# Case Study: An Antibody Fv against a Bacterial Tail X Family Protein

The target was a bacterial protein of the Tail X family, a family named for a bacteriophage tail protein; the sequence may be one domain of it.

Target sequence: MIIYTTKDGDMLDHICWKHYGTESAVPEVLEANPGLVDLGAVLEAGVEIILPEIATPEPDQGTSLWD

The site combined a strand segment, M1 to T5, with E48 and I50 from other strand positions, K18 and H19 from a helix, and K7, L51 and P52 from loops. Much of this surface was hydrophobic, but E48 brought a negative charge and K7 and K18 positive ones.

The binder was an antibody Fv, with a heavy chain (HC) and a light chain (LC). Residues are numbered sequentially along each chain, not by an antibody scheme.

Starting HC and LC: VH: QVQLQESGPGLVKPSETLSLTCTVSGGSVSESRTDWGWIRQPPGKGLEWIGSIYSSGSTYYNPSLKSRVTISVDTSKNQFSLKMNSMTAADTAVYYCARSGETEIDDGFYEYYGEFDYWGQGTLVTVSS VL: QSALTQPPSVSGAPGQRVAISCTGSSANFGGSLTVHWYQQLPRTAPKLLIYGNNKRASGVPDRFSGSQSGTSASLVITGLQPEDEADYFCQSYDYRSNINVFGTGTKVTVL

Structure prediction before any mutation:
Amino acid sequence: MIIYTTKDGDMLDHICWKHYGTESAVPEVLEANPGLVDLGAVLEAGVEIILPEIATPEPDQGTSLWD
Amino acid sequence: QVQLQESGPGLVKPSETLSLTCTVSGGSVSESRTDWGWIRQPPGKGLEWIGSIYSSGSTYYNPSLKSRVTISVDTSKNQFSLKMNSMTAADTAVYYCARSGETEIDDGFYEYYGEFDYWGQGTLVTVSS
Amino acid sequence: QSALTQPPSVSGAPGQRVAISCTGSSANFGGSLTVHWYQQLPRTAPKLLIYGNNKRASGVPDRFSGSQSGTSASLVITGLQPEDEADYFCQSYDYRSNINVFGTGTKVTVL
């Protein structure tokens, strides 16, 4: 797994954009980090955040199943 | 490089408390993002994780053992220790100390999988009257 | 805490390929298994071979490889050599509970 240590002023949605390429991972990250939601939207330095592997839709490899 | 050495008694009587110490050299027991663990192996059998102490000071134990196990750190001696109460013959094993840690891969991003990358040589503890 | 399941033994002749399975349950890992592999020569401490499913530790020959699918992982040894005769253990870590679990162990015999 990947762990991110915050800097002053970090925001979880921006961290998710940097690591996953999308903010849609925010719910999965909150689930993996109990109590993170209670720290507020703007984070102080030194908060450790577990960045779990998330299931992303695999790209359609040209094998459309739309019959 | 980091080296680990177990020390303590080789013989413990039933119902007594085992006390083992792991001395760390080539690094610091208080190094951030580093976790210290105890693992045991009964003769001819498999490995069993006993517990770990993380750089935060938090301890985590095998649920089957946690009622009788305490792991602690002594930074002044560069050591961490295992205490296990109420020893029985079933606790006869080789006891290993081991290290796990996070690796920085980008600014503020660390990789951690929980693998034990350094091990002590092990010390046999026999529980016998 | 249940151990990860491994076959008790596997064997092969020198130069052959052997594979060792390591099976957990989704209850232990939240749907994905990440495993590490250790080699233990007789009367020695375990030595890390593979971590993070498929990453070789420093100094480990490339004839050792790891893979994972679902709740199962595999260690493969190609070009089997007499010095590979040892016990092999898988191990996993659950980041949510901080619990570690070792596999039951597999003895590799070189014929």

Most starting contacts came from the third heavy-chain loop, CDR-H3. The backbones of HC G108, Y110 and Y112 hydrogen-bonded to the backbones of target T5, I3 and M1. HC F109 lay against I2, Y4, K18, H19 and L51, while HC D107 formed a salt bridge with K7. From CDR-H1, HC R33 paired with E48 and hydrogen-bonded to T5. LC Y95 covered M1 and I50.

Structures and outcomes alike were computed, not measured: each effect was judged by comparing the interface scores that a structure prediction model gave the designs. In each trial, substitutions were made in the best design so far.

## 1. LC positions 35 and 100

This trial paired V to A at LC position 35, in CDR-L1, with N to S at LC position 100, in CDR-L3. Neither original residue had a steady contact with the target.

The pair ranked better and was carried forward. The new alanine and serine did not touch the target steadily either, so the contacts do not explain the gain, and the two effects cannot be separated.

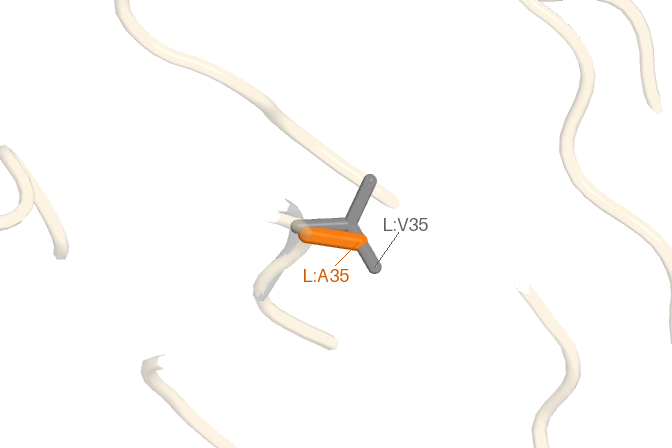
LC V35A, with the old side chain in gray and the new one in orange; target residues are blue in these close-ups, but none is close enough to be drawn here. In every panel, a dashed line is a polar contact in that particular model; the description keeps to bonds found in a majority of the models.

## 2. HC position 32

The substitution was S to E at HC position 32, in CDR-H1. The serine had no steady target contact, so the question was whether a negative charge would matter there.

It ranked about the same, a tolerated change, and the best design so far stayed in place. The glutamate made no steady contact either, which probably explains why so little changed.

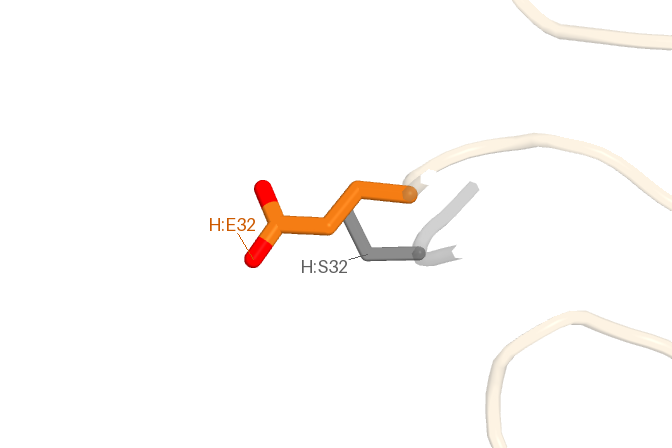
HC S32E, with no target residue close enough to be drawn.

## 3. HC position 109

F to V at HC position 109 altered the CDR-H3 side chain that packed against target Y4, H19 and L51. Valine is also hydrophobic, but it is smaller and has no aromatic ring.

This substitution was predicted to be severely damaging and was not kept. The model gave no reliable placement for the variant, so its contacts cannot be read. A likely reason is that valine was too small to replace the phenyl ring's contact surface.

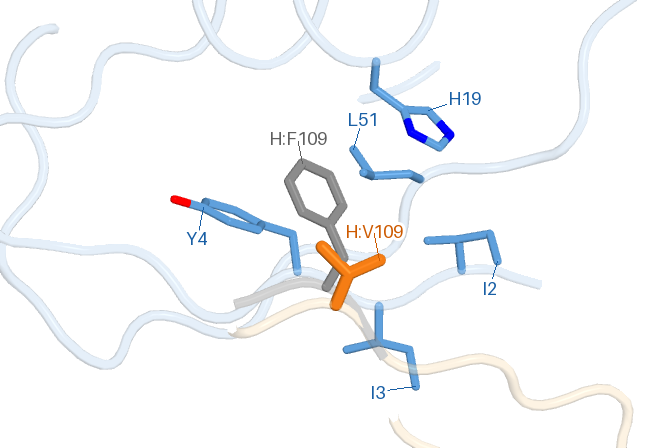
HC F109V near target residues I2, I3, Y4, H19 and L51.

## 4. HC positions 102 and 112

Two CDR-H3 residues changed together: E to G at HC position 102 and Y to H at HC position 112. E102 packed on target I3 but sat near E48, which carries the same charge. Y112 covered M1 with its ring and hydrogen-bonded to M1 through its backbone.

The double variant ranked far worse, and the previous design was retained. No dependable interface was predicted. The pair removed side-chain surface at both positions, which may have outweighed any relief from the like charges, but the trial cannot say which substitution did the harm.

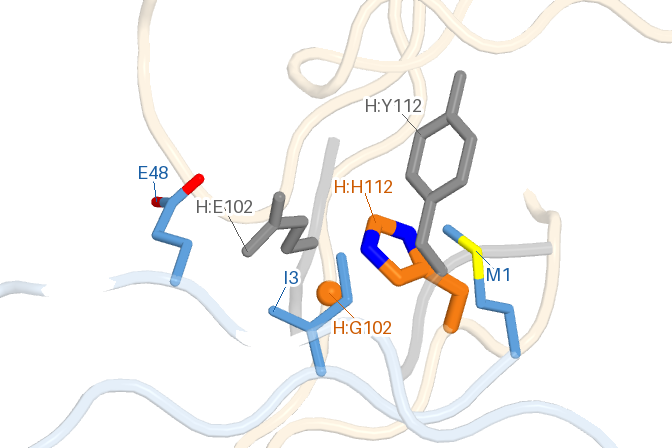
HC Y112H and HC E102G near target residues M1, I3 and E48.

## 5. HC positions 105 and 109

Here I to V at HC position 105 accompanied F to I at HC position 109. I105 made only slight contact with target I2, whereas F109 again packed against Y4, H19 and L51.

Together they were predicted to be highly damaging, and neither was adopted. The binder could not be placed with confidence. Isoleucine is bulkier than valine but still lacks an aromatic ring, so the loss of F109 is a plausible cause; the part played by position 105 remains unresolved.

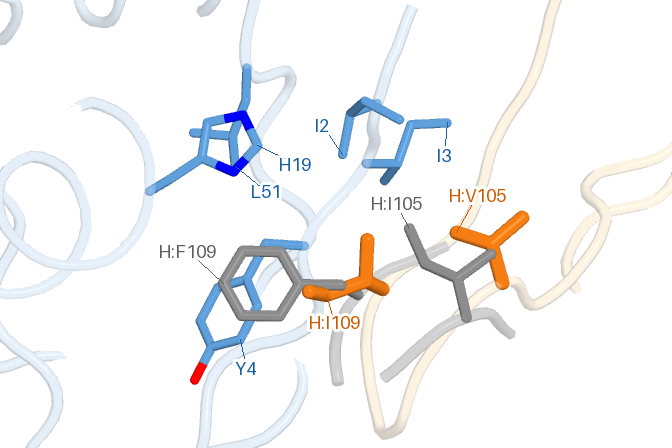
HC F109I and HC I105V near target residues I2, I3, Y4, H19 and L51.

## 6. HC position 101

G to A at HC position 101 added a single methyl group in CDR-H3. The glycine had no steady contact with the target.

The variant ranked better and became the best design so far. Alanine did not reach the target steadily either. It may have made the loop less flexible, since glycine is the most flexible residue, but the contacts do not show this.

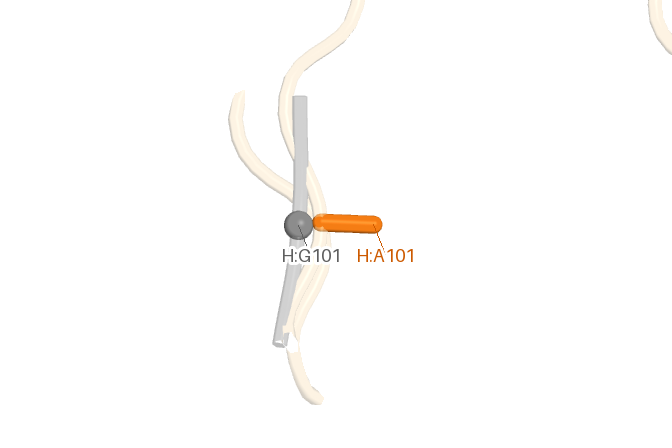
HC G101A, with no target residue close enough to be drawn.

## 7. HC positions 109 and 113

This trial combined F to Y at HC position 109 with Y to L at HC position 113, both in CDR-H3. F109 packed against target I2, Y4, K18, H19 and L51; Y113 only grazed M1.

The combination ranked far worse and was set aside, again without a trustworthy pose. Tyrosine keeps the ring but adds a polar hydroxyl, which may have been unwelcome in the largely hydrophobic contact around position 109. Because Y113 changed too, that remains a possibility only.

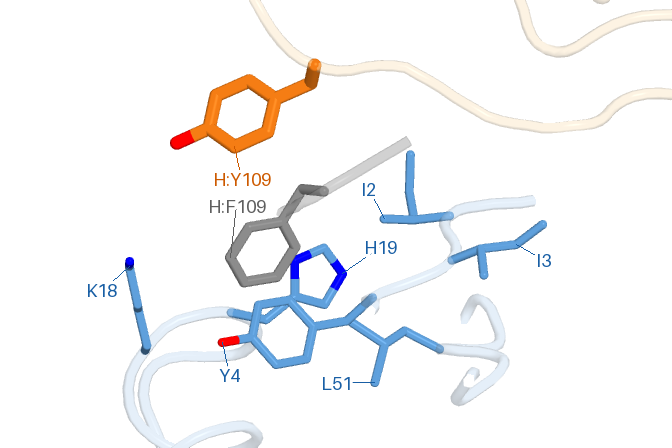
HC F109Y, laid onto the earlier design's pose, near target residues I2, I3, Y4, K18, H19 and L51.

## 8. HC positions 35 and 102

D to Y at HC position 35, in CDR-H1, was joined by E to F at HC position 102, in CDR-H3. D35 had no steady target contact. E102 packed on target I3 while lying close to the like-charged E48.

The pair was predicted to be advantageous and was carried forward. F102 packed on both M1 and I3, and HC R33 and Y110 gained packing on I3, although HC E111 lost its packing on I2. Y35 still made no steady contact. Replacing a negative charge near E48 with a hydrophobic ring probably helped, but position 35 may have contributed.

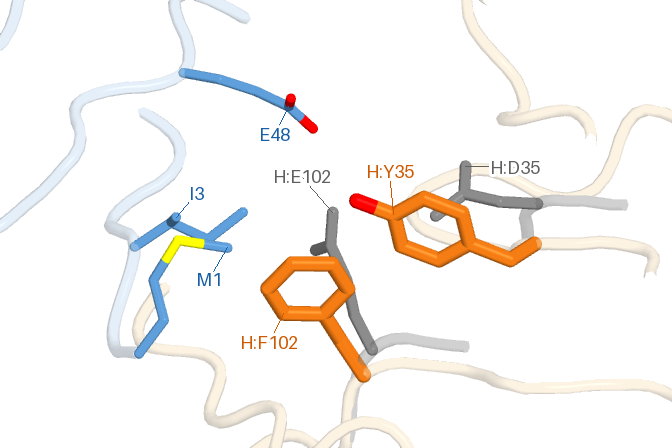
HC E102F and HC D35Y near target residues M1, I3 and E48.

## 9. HC positions 108 and 111

In CDR-H3, G to M at HC position 108 was tried with E to F at HC position 111. G108 formed a backbone-to-backbone hydrogen bond with target T5; E111 made only slight contact with M1 and I2.

The outcome was far worse, and both original residues stayed. No confident interface emerged. Methionine may have brought too much bulk to a place where the backbone itself met the target, though the added phenylalanine could also have been responsible.

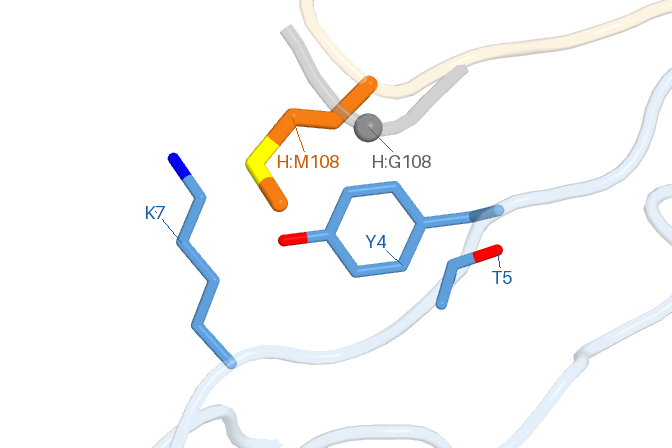
HC G108M, laid onto the earlier design's pose, near target residues Y4, T5 and K7.

## 10. HC positions 33 and 101

R to Y at HC position 33 put a salt bridge at stake: R33 paired with target E48, hydrogen-bonded to T5 and packed on I3. Alongside it came A to S at HC position 101, where the alanine had no steady contact.

This pair ranked better and became the best design so far. Y33 kept the hydrogen bond to T5 and the packing on I3, and now packed on E48. HC Y54, in CDR-H2, gained both a hydrogen bond to E48 and packing on it, while HC Y112 packed on M1. These tyrosine contacts may have compensated for the lost salt bridge. S101 still had no steady contact, and its share of the gain is unknown.

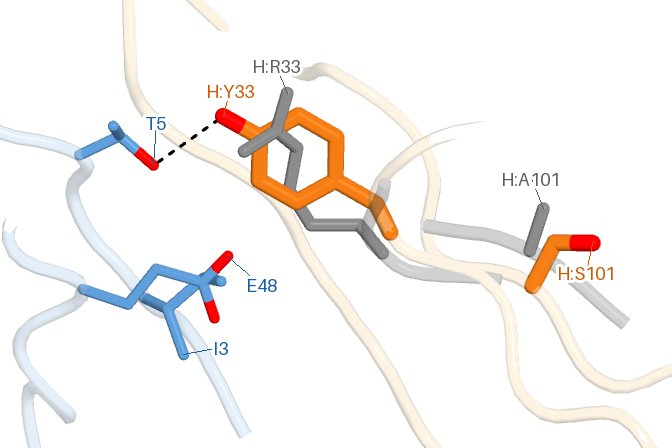
HC R33Y and HC A101S near target residues I3, T5 and E48.

## 11. HC positions 54 and 112

Two tyrosines were replaced: Y to S at HC position 54 and Y to K at HC position 112. Y54 hydrogen-bonded to and packed on target E48. Y112 packed on M1 and bonded to it through the backbone.

The result was far worse, so both tyrosines were retained. S54 lost its steady contact, and K112 kept only the backbone bond. HC Y33 no longer packed on E48, nor HC Y110 on I3; LC Y95 moved from I50 towards E53. Losing two aromatic side chains at once probably weakened the predicted interface, but the trial does not divide the blame.

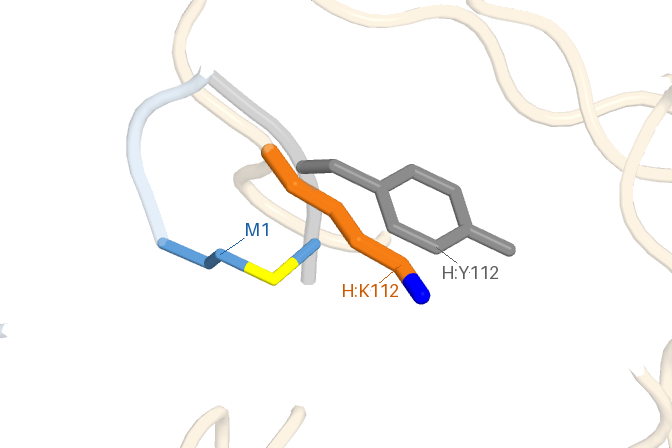
HC Y112K near target residue M1.

## 12. HC position 107 and LC position 95

D to L at HC position 107 replaced the partner of target K7 in a salt bridge. In the same trial, Y to W at LC position 95 enlarged a ring that packed on M1 and I50.

The combination ranked about the same and was not carried forward. L107 made only slight contact with Y4 and K7, while W95 kept M1 and I50 and added A32 and P52. The wider aromatic contact may have offset the lost salt bridge, but neither effect was tested alone.

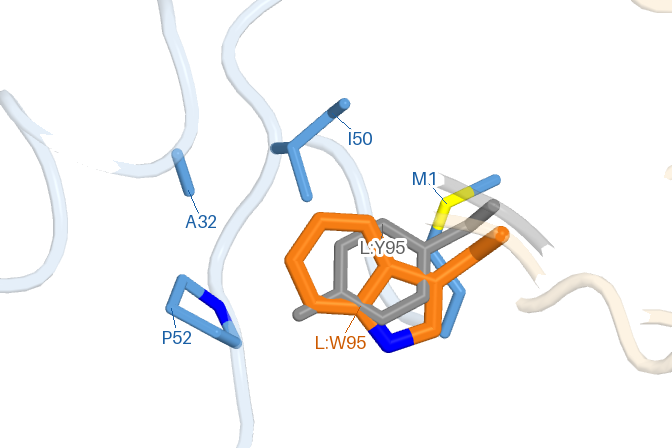
LC Y95W near target residues M1, A32, I50 and P52.

## 13. HC position 102

F to T at HC position 102 tested this position by itself. The phenylalanine packed on target M1 and I3.

The substitution was predicted to be strongly damaging, and F102 remained. Threonine only brushed I3, and HC Y110 lost its packing there. New packing by HC F109 on I2 and LC Y95 on P52 did not make up for this. Threonine's smaller, more polar side chain probably suited the hydrophobic M1 and I3 poorly.

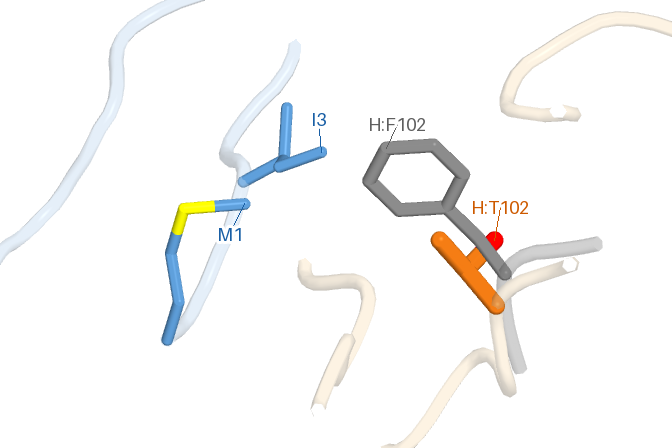
HC F102T near target residues M1 and I3.

## 14. HC position 110

Y to F at HC position 110 removed only a hydroxyl group. The tyrosine packed on target I3 and hydrogen-bonded to it through its backbone.

The variant ranked about the same: tolerated, but not adopted. F110 preserved both the packing and the backbone bond, which suggests that the hydroxyl contributed little.

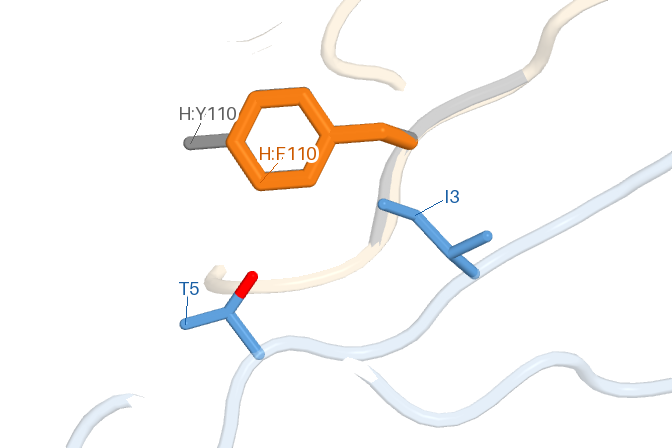
HC Y110F near target residues I3 and T5.

## 15. HC position 112

Y to V at HC position 112 tested this position alone. The tyrosine packed on target M1 and bonded to it through the backbone.

It ranked far worse, and Y112 stayed. Valine retained both kinds of contact with M1, so the listed contacts at this position do not explain the size of the drop. Nearby, HC Y33 lost its packing on E48 and HC Y110 its packing on I3, while HC F109 gained I2. The smaller, non-aromatic side chain may have supported the surrounding interface less well.

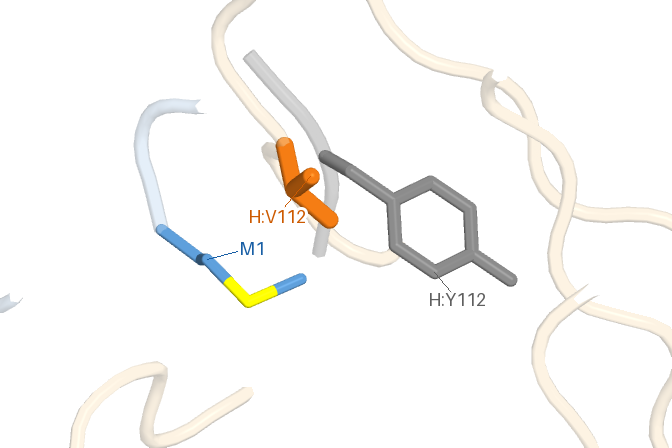
HC Y112V near target residue M1.

## The overall best design

The overall best was the design from trial 10, predicted to be far better than the start, with a confident modelled interface. It carried LC V35A and N100S, and HC R33Y, D35Y, E102F and G101S, the last reached by way of alanine.

Final HC and LC: VH: QVQLQESGPGLVKPSETLSLTCTVSGGSVSESYTYWGWIRQPPGKGLEWIGSIYSSGSTYYNPSLKSRVTISVDTSKNQFSLKMNSMTAADTAVYYCARSSFTEIDDGFYEYYGEFDYWGQGTLVTVSS VL: QSALTQPPSVSGAPGQRVAISCTGSSANFGGSLTAHWYQQLPRTAPKLLIYGNNKRASGVPDRFSGSQSGTSASLVITGLQPEDEADYFCQSYDYRSNISVFGTGTKVTVL

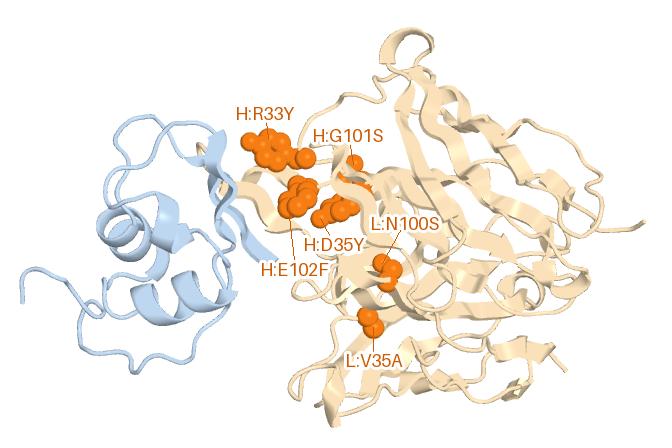
The whole final complex, with the target in pale blue, the binder in pale orange, and the side chains that differ from the start as orange spheres.

## What this target wants from a binder

The predictions favor a CDR-H3 that lines the M1 to T5 strand with backbone hydrogen bonds from HC 108, 110 and 112, and fills the surface around it with aromatic side chains. HC 109 should stay phenylalanine: valine alone was severely damaging, and isoleucine and tyrosine also failed, though in company. HC 112 favors tyrosine; valine failed alone, histidine and lysine only in pairs. Keeping the backbone bond there was not enough.

At HC 102, a hydrophobic ring suits M1 and I3. Threonine was clearly poor, and glycine failed in a pair. Glutamate is also best avoided near E48, although its replacement was tested alongside D35Y. HC 110 accepts either tyrosine or phenylalanine.

Around E48, tyrosines at HC 33 and 54 are favored, with the caution that both positions were tested only in pairs. Glycine at HC 108 is the safer choice, since methionine failed together with a second change. The salt bridge from HC D107 to K7 may be replaceable if LC 95 carries a larger ring, but that exchange was never separated. Finally, residues without steady target contact, such as LC 35 and 100 and HC 101, can still shift the prediction, for reasons the contacts leave open.